# Shaping a minibinder against a Bacteroides N-acetyltransferase

Target, an N-acetyltransferase from Bacteroides: MKCMPMKLKVRIFEGKSPELYLAVGHFVLSPACLRENNNYPYKSSRMFTWHVLYHEDQVVAFMPVERKLDGGYKIDNYYATPDRERGNQLLKLLKSVIKESGDETSPLRATVQKRDAGIFKYMNFITIRETKLYVMMELVRMGSDSGKQDG

Starting minibinder, 79 residues: MTFMELFELVAKEVKAIEAIAARGTDDEKEVQEVDKNVEKLKKDAEKVPDKEYADWFMDIFLEFAPLLVALARKRAAAQ

The predicted pose of the binder on its target:
Amino acid sequence: MKCMPMKLKVRIFEGKSPELYLAVGHFVLSPACLRENNNYPYKSSRMFTWHVLYHEDQVVAFMPVERKLDGGYKIDNYYATPDRERGNQLLKLLKSVIKESGDETSPLRATVQKRDAGIFKYMNFITIRETKLYVMMELVRMGSDSGKQDG
Amino acid sequence: MTFMELFELVAKEVKAIEAIAARGTDDEKEVQEVDKNVEKLKKDAEKVPDKEYADWFMDIFLEFAPLLVALARKRAAAQ
Repeated sequence: MKCMPMKLKVRIFEGKSPELYLAVGHFVLSPACLRENNNYPYKSSRMFTWHVLYHEDQVVAFMPVERKLDGGYKIDNYYATPDRERGNQLLKLLKSVIKESGDETSPLRATVQKRDAGIFKYMNFITIRETKLYVMMELVRMGSDSGKQDG
Repeated sequence: MTFMELFELVAKEVKAIEAIAARGTDDEKEVQEVDKNVEKLKKDAEKVPDKEYADWFMDIFLEFAPLLVALARKRAAAQ
């Protein structure tokens, strides 16, 4: 697929780094951003890697990724600016996360806001289950490419 | 004190510090006032029973606030 000619760049930070805090502090300490996350507080640790999307040197979105003890990865508590570019922002972030998180032997799961499920499906996540506000999804890449093999 | 009450107090202070960072400062009295407000919020956070929520939230705030102050000083020096 052709890259869109955009001034979007993804930067990747360790979950406890000062550079991350400078990049996302405005958002994770903000009531508006908390509301966009259904009033769930953000969290991080040394087991996290954050993908942060910049538009012309301004942070517009981010996607925290937790490395789980079982060797898999989980996307949760992501944020994107609530405007018409939200889908494109999430798509750019999700491509970065898929590239950097896991491989055929390390599952990548996501807790996805219902409005965003289509974007994750486009990137080959399948629905595992749903709750009131979220769709729990997993990337098919890990362990099989069953759509091509037709099991 | 609830976690949401702490959140609102911290958010108000972050907004104030961001305004300082945006315009820059070489005023040591202003910086000292930020330091006092941050210390007060550290003590307020100890009163929040939901430590799992409060600890990481304050960890970010306590790293973010000094970085904003440093940015404010750098901006003032460049003006």

The target site combines a helical surface (P18, Y21, L22, G25, H26, V28, L29, P31 and L34) with a loop running from N39 to K43. The binder meets it with helices 1 and 3. All structures here are computer models, and the effects on binding are predicted from them rather than measured. Each round makes substitutions in the current lead, the best binder so far, and is judged against it.

## Round 1: E63->R

Q: Is E63->R likely to strengthen binding?

A: No, it is probably neutral, and the starting design remains the current lead. On binder helix 3, glutamate and arginine both rest against target Y21, which suggests that charge matters little to this contact.

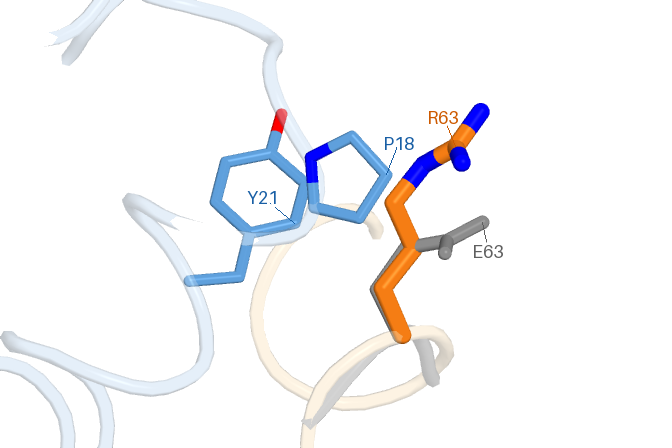
E63->R near target P18 and Y21, with the old side chain gray, the new one orange and target residues blue. In every panel, a dashed line is a polar contact in that particular model; the discussion ignores those that don't recur across predictions.

## Round 2: E63->P

Q: Does E63->P damage the interface?

A: No, it likely benefits binding, and the variant becomes the current lead. Proline keeps the contact with target Y21. Elsewhere, binder F3 gains target L34, and binder W56 trades target K43, S44 and W50 for L29 and P41. Proline restricts the backbone and may change how helix 3 sits.

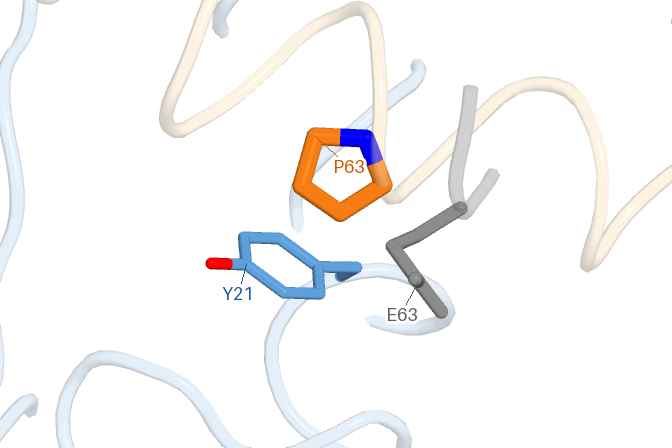
E63->P beside target Y21.

## Round 3: E18->S + D59->V + F61->V

Q: With E18->S + D59->V + F61->V, should we expect the binder to improve?

A: No, expect a steep decline. In the current lead, binder E18 hydrogen-bonds to target H26, the backbone of binder D59 to target Y21, and binder F61 touches target L29. The variant cannot be placed reliably on the target, and this round cannot separate the three effects.

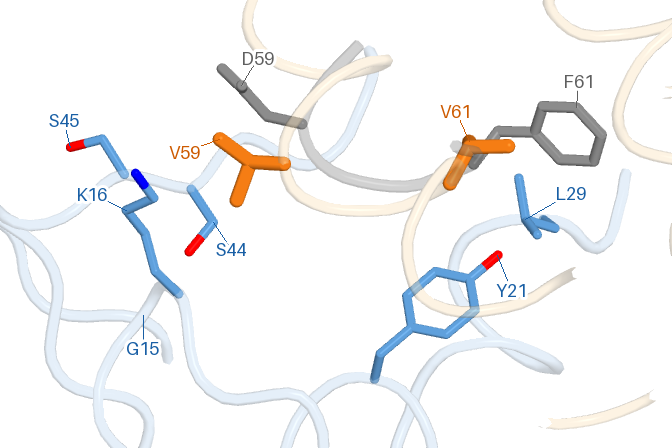
D59->V + F61->V with target K16, Y21 and L29.

## Round 4: F7->L + F64->I + L67->H

Q: What verdict does F7->L + F64->I + L67->H get?

A: Unfavorable; predicted binding falls sharply. Beforehand, binder F7 covers target L29, S30, P31 and L34. On helix 3, F64 covers target Y21, G25 and L29, and L67 meets target P18, Y21 and L22. Disturbing so much hydrophobic packing may explain why no dependable binding arrangement emerges.

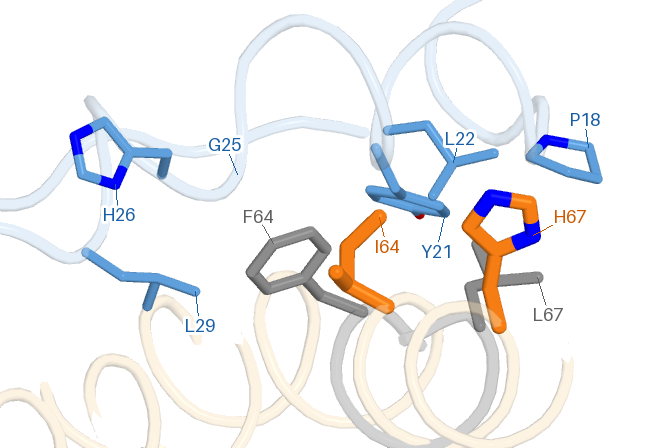
F64->I + L67->H, overlaid on the earlier pose, with target P18, Y21, L22, G25 and L29.

## Round 5: F61->I

Q: In which direction does F61->I shift affinity?

A: Downward; affinity likely drops a long way. F61, on binder helix 3, lies against target L29, and with isoleucine the binder's placement becomes uncertain. Both side chains are hydrophobic, so the ring's size or shape appears to matter.

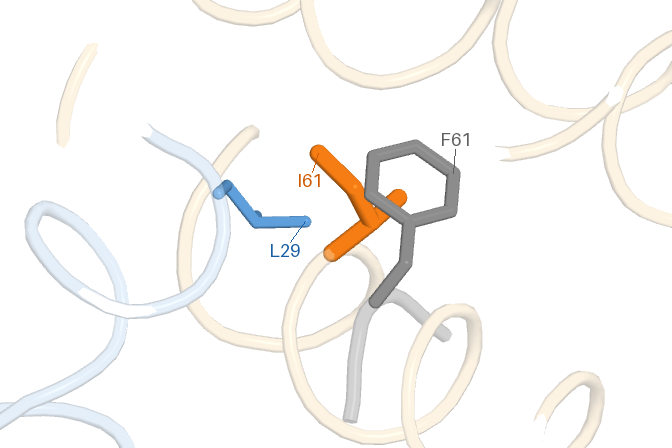
F61->I beside target L29.

## Round 6: M4->I + I60->Y + F64->H

Q: Does M4->I + I60->Y + F64->H bring a gain in affinity?

A: No, predicted affinity is greatly reduced. In the current lead, binder M4 touches target L34, binder I60 meets target V28, L29 and K43, and binder F64 lies over target G25. Crowding at 60 or polarity at 64 could be responsible, but the variant's modelled complex is too uncertain to tell.

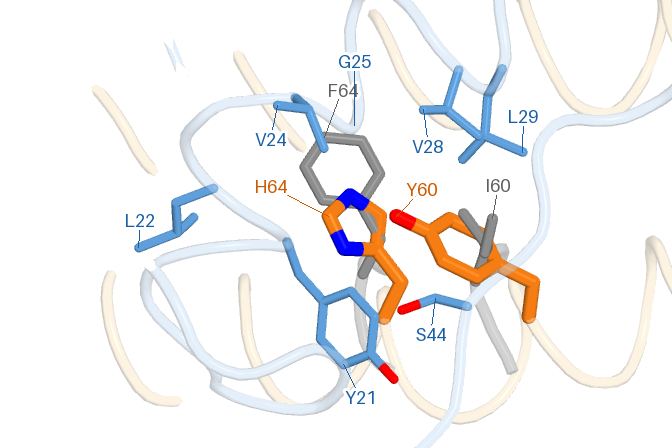
I60->Y + F64->H with target Y21, G25, V28 and L29.

## Round 7: F61->V

Q: Is F61->V alone likely to strengthen binding?

A: No, it probably weakens it severely. The ring that touches target L29 is gone, and the binder finds no convincing position. Like isoleucine, valine is smaller and branches near the backbone, so it may support helix 3 poorly. This substitution could by itself account for round 3.

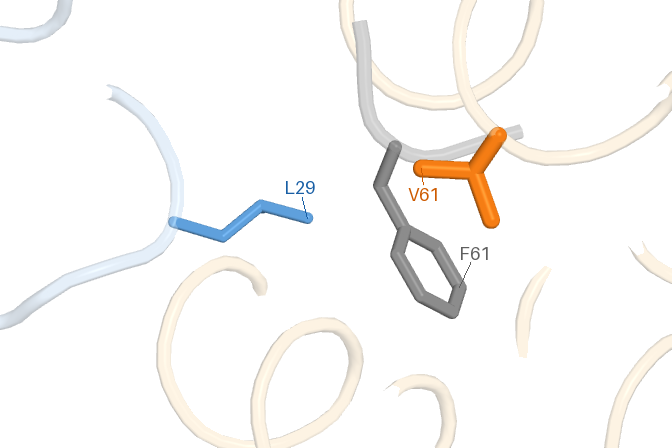
F61->V beside target L29.

## Round 8: F64->D

Q: Can you tell whether F64->D harms the interface?

A: Yes, binding likely suffers badly. Phenylalanine spreads across target Y21, G25 and L29, whereas the aspartate variant gives no trustworthy complex. Glycine leaves room for a broad ring, and a short, charged group would probably fill that space poorly and be costly to bury.

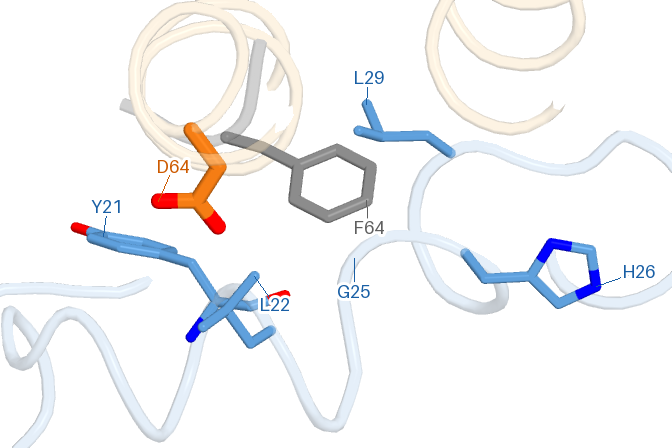
F64->D, overlaid on the earlier pose, with target Y21, G25 and L29.

## Round 9: F64->Y

Q: If we introduce F64->Y, should we expect the binder to improve?

A: Yes, a large improvement is expected, and this becomes the current lead. Tyrosine preserves the packing against target Y21, G25 and L29 and adds a hydrogen bond to the backbone of target H26. The gain plausibly comes from keeping the ring while giving its new hydroxyl a partner.

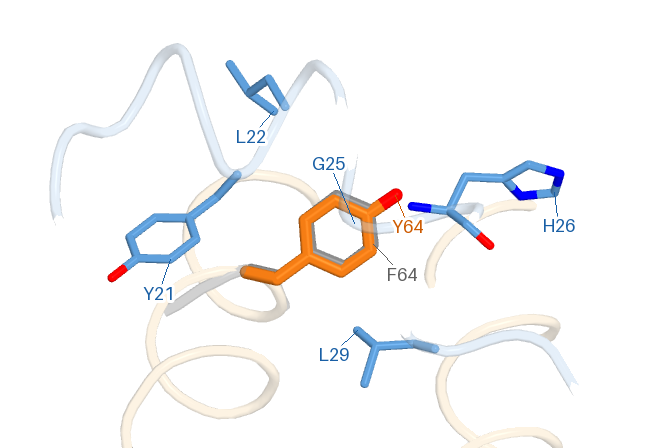
F64->Y with target Y21, G25, H26 and L29.

## Round 10: F61->I

Q: What is the verdict on F61->I with binder Y64 in place?

A: Unfavorable; computed binding goes far down. Isoleucine still reaches target L29. Binder D59 loses its backbone hydrogen bond to target Y21, while binder W56 gains one to the backbone of target Y42 and touches target K43. These mixed changes do not explain so large a loss; F61 may also brace the binder's own fold.

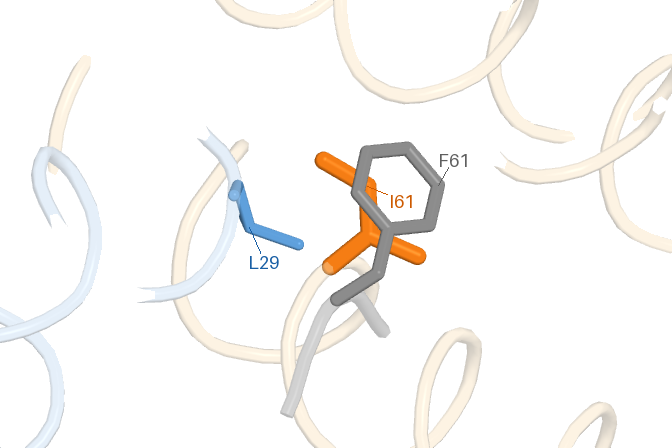
F61->I next to target L29.

## Round 11: E18->Y + W56->Y + I60->Q

Q: Which way does E18->Y + W56->Y + I60->Q move affinity?

A: Downward, and probably by a lot. In the current lead, binder E18 hydrogen-bonds to target H26, binder W56 contacts target L29 and P41, and binder I60 also meets L29. Polar and hydrophobic contacts are both at stake, and without a credible model of the complex the cause stays open.

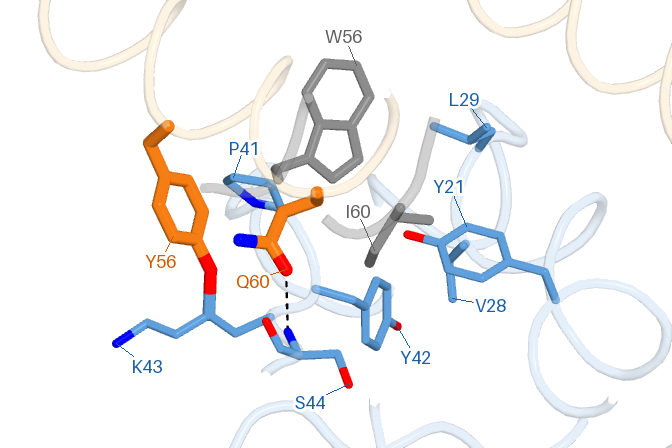
W56->Y + I60->Q with target V28, L29, P41 and K43.

## Round 12: V14->H

Q: Is V14->H a gain-of-affinity substitution?

A: No, it is predicted to reduce affinity markedly. On binder helix 1, valine touches target L29, while histidine touches both L29 and H26. Despite the added contact, a larger, polar ring probably fits poorly in a spot suited to a compact hydrophobic group.

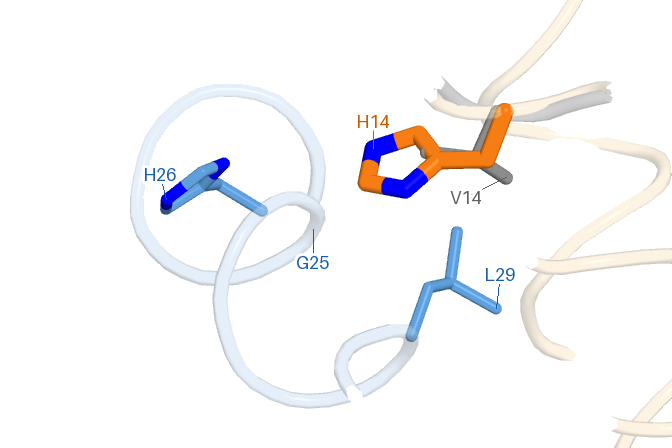
V14->H with target G25, H26 and L29.

## Round 13: M4->L + E52->Y + W56->D

Q: Is M4->L + E52->Y + W56->D likely to strengthen binding?

A: Yes, likely, and all three join the current lead. Binder position 4 keeps target N39 but lets go of L34. Position 52 gives up a hydrogen bond to target Y40 and a salt bridge to target K43, leaving no steady contact. Position 56 moves from target L29 and P41 to K43. Binder F57 now reaches target L29, and binder D59 loses its backbone bond to target Y21. Aspartate may suit the nearby lysine, but no single substitution can take the credit.

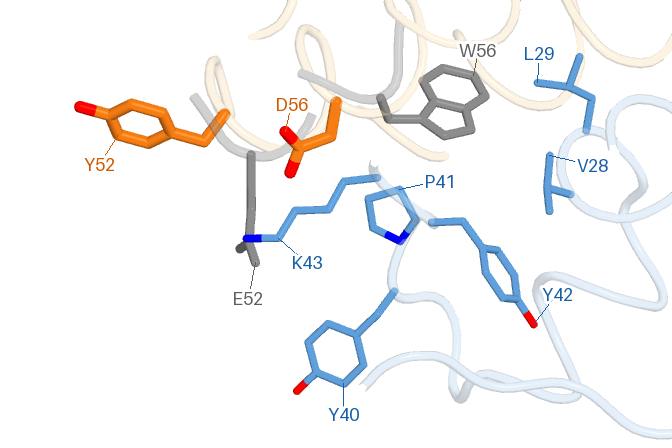
E52->Y + W56->D with target L29, Y40, P41 and K43.

## Round 14: E18->T

Q: Does E18->T damage the interface?

A: Yes, binding likely suffers heavily. Glutamate reaches from binder helix 1 to press against target H26 and hydrogen-bond with it. Threonine makes no lasting target contact, probably because it is too short to span the gap.

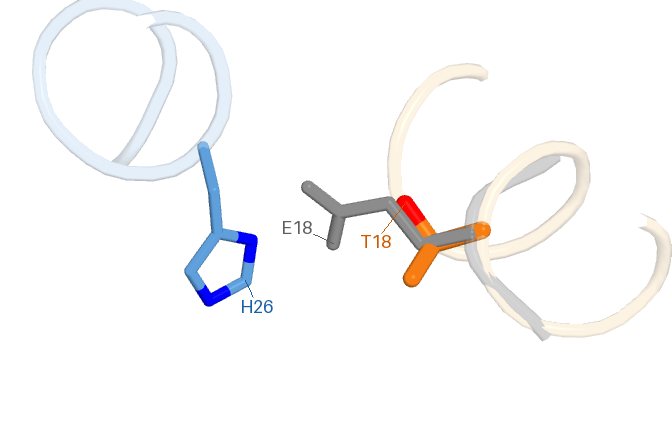
E18->T near target H26.

## Round 15: I60->L

Q: Should we expect I60->L to improve the binder?

A: No, expect no meaningful change; the current lead keeps I60. Leucine retains target V28 and Y42 and exchanges target L29 and K43 for Y21. One set of hydrophobic contacts seems to offset the other.

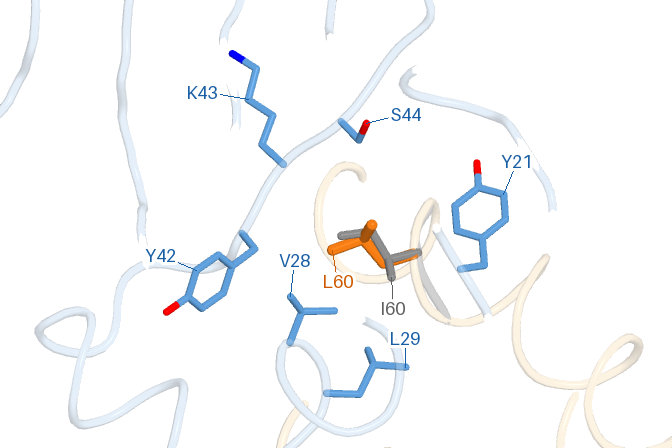
I60->L with target Y21, V28, L29, Y42 and K43.

## Round 16: Y53->M

Q: What verdict would you give Y53->M?

A: Neutral; predicted binding is flat, and Y53 stays on binder helix 3. Methionine holds target P41 but loses Y40, and binder F3 slips off target L34. Those lost contacts appear to contribute little here.

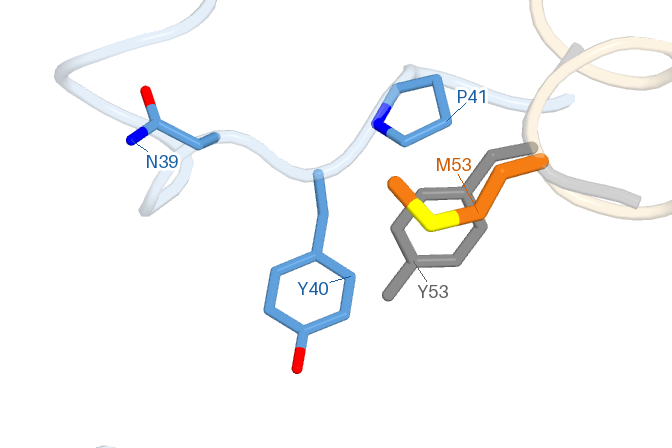
Y53->M with target N39, Y40 and P41.

## Round 17: F7->V

Q: In which direction does F7->V shift affinity?

A: Upward; affinity likely rises, and this becomes the current lead. Valine keeps target P31 and L34 while releasing L29 and S30. Binder E8 gains target P31 and binder F57 gains target L34, though binder I60 loses target K43. A smaller side chain on helix 1 may let its neighbors settle closer.

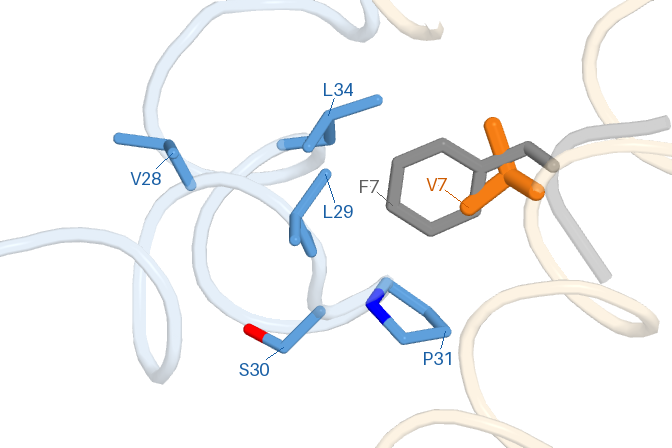
F7->V with target L29, S30, P31 and L34.

## The resulting design

The best design comes from round 17 and carries M4->L + F7->V + E52->Y + W56->D + E63->P + F64->Y. It is predicted to bind far better than the start, with a confidently modelled interface.

Its sequence: MTFLELVELVAKEVKAIEAIAARGTDDEKEVQEVDKNVEKLKKDAEKVPDKYYADDFMDIFLPYAPLLVALARKRAAAQ

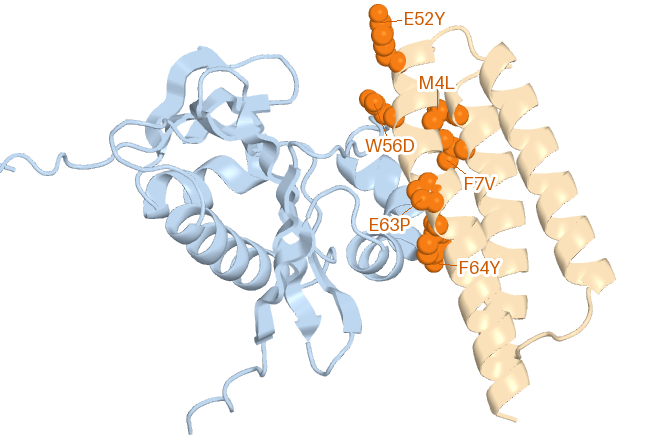
The whole final complex, with the target pale blue, the binder pale orange and side chains that differ from the start as orange spheres.

## What this target wants from a binder

The predictions favor a hydrophobic cluster around target L29, supplied by binder V14, F57, I60, F61 and Y64. Position 14 does better with compact valine, 60 accepts isoleucine or leucine, and 61 prefers its phenylalanine ring. Beside this cluster, they favor hydrogen bonds to target H26, from a long glutamate at binder 18 and from a tyrosine at 64 that covers target G25 and reaches the backbone.

Toward the edges, the models prefer binder P63 against target Y21 and a small V7 against target P31 and L34, while binder L67 and L71 cover target L22. Facing the target loop, binder 53 tolerates methionine, and L4, Y52 and D56 are supported only as a group.

The predictions argue against isoleucine or valine at binder 61, aspartate at 64, histidine at 14 and a short side chain such as threonine at 18.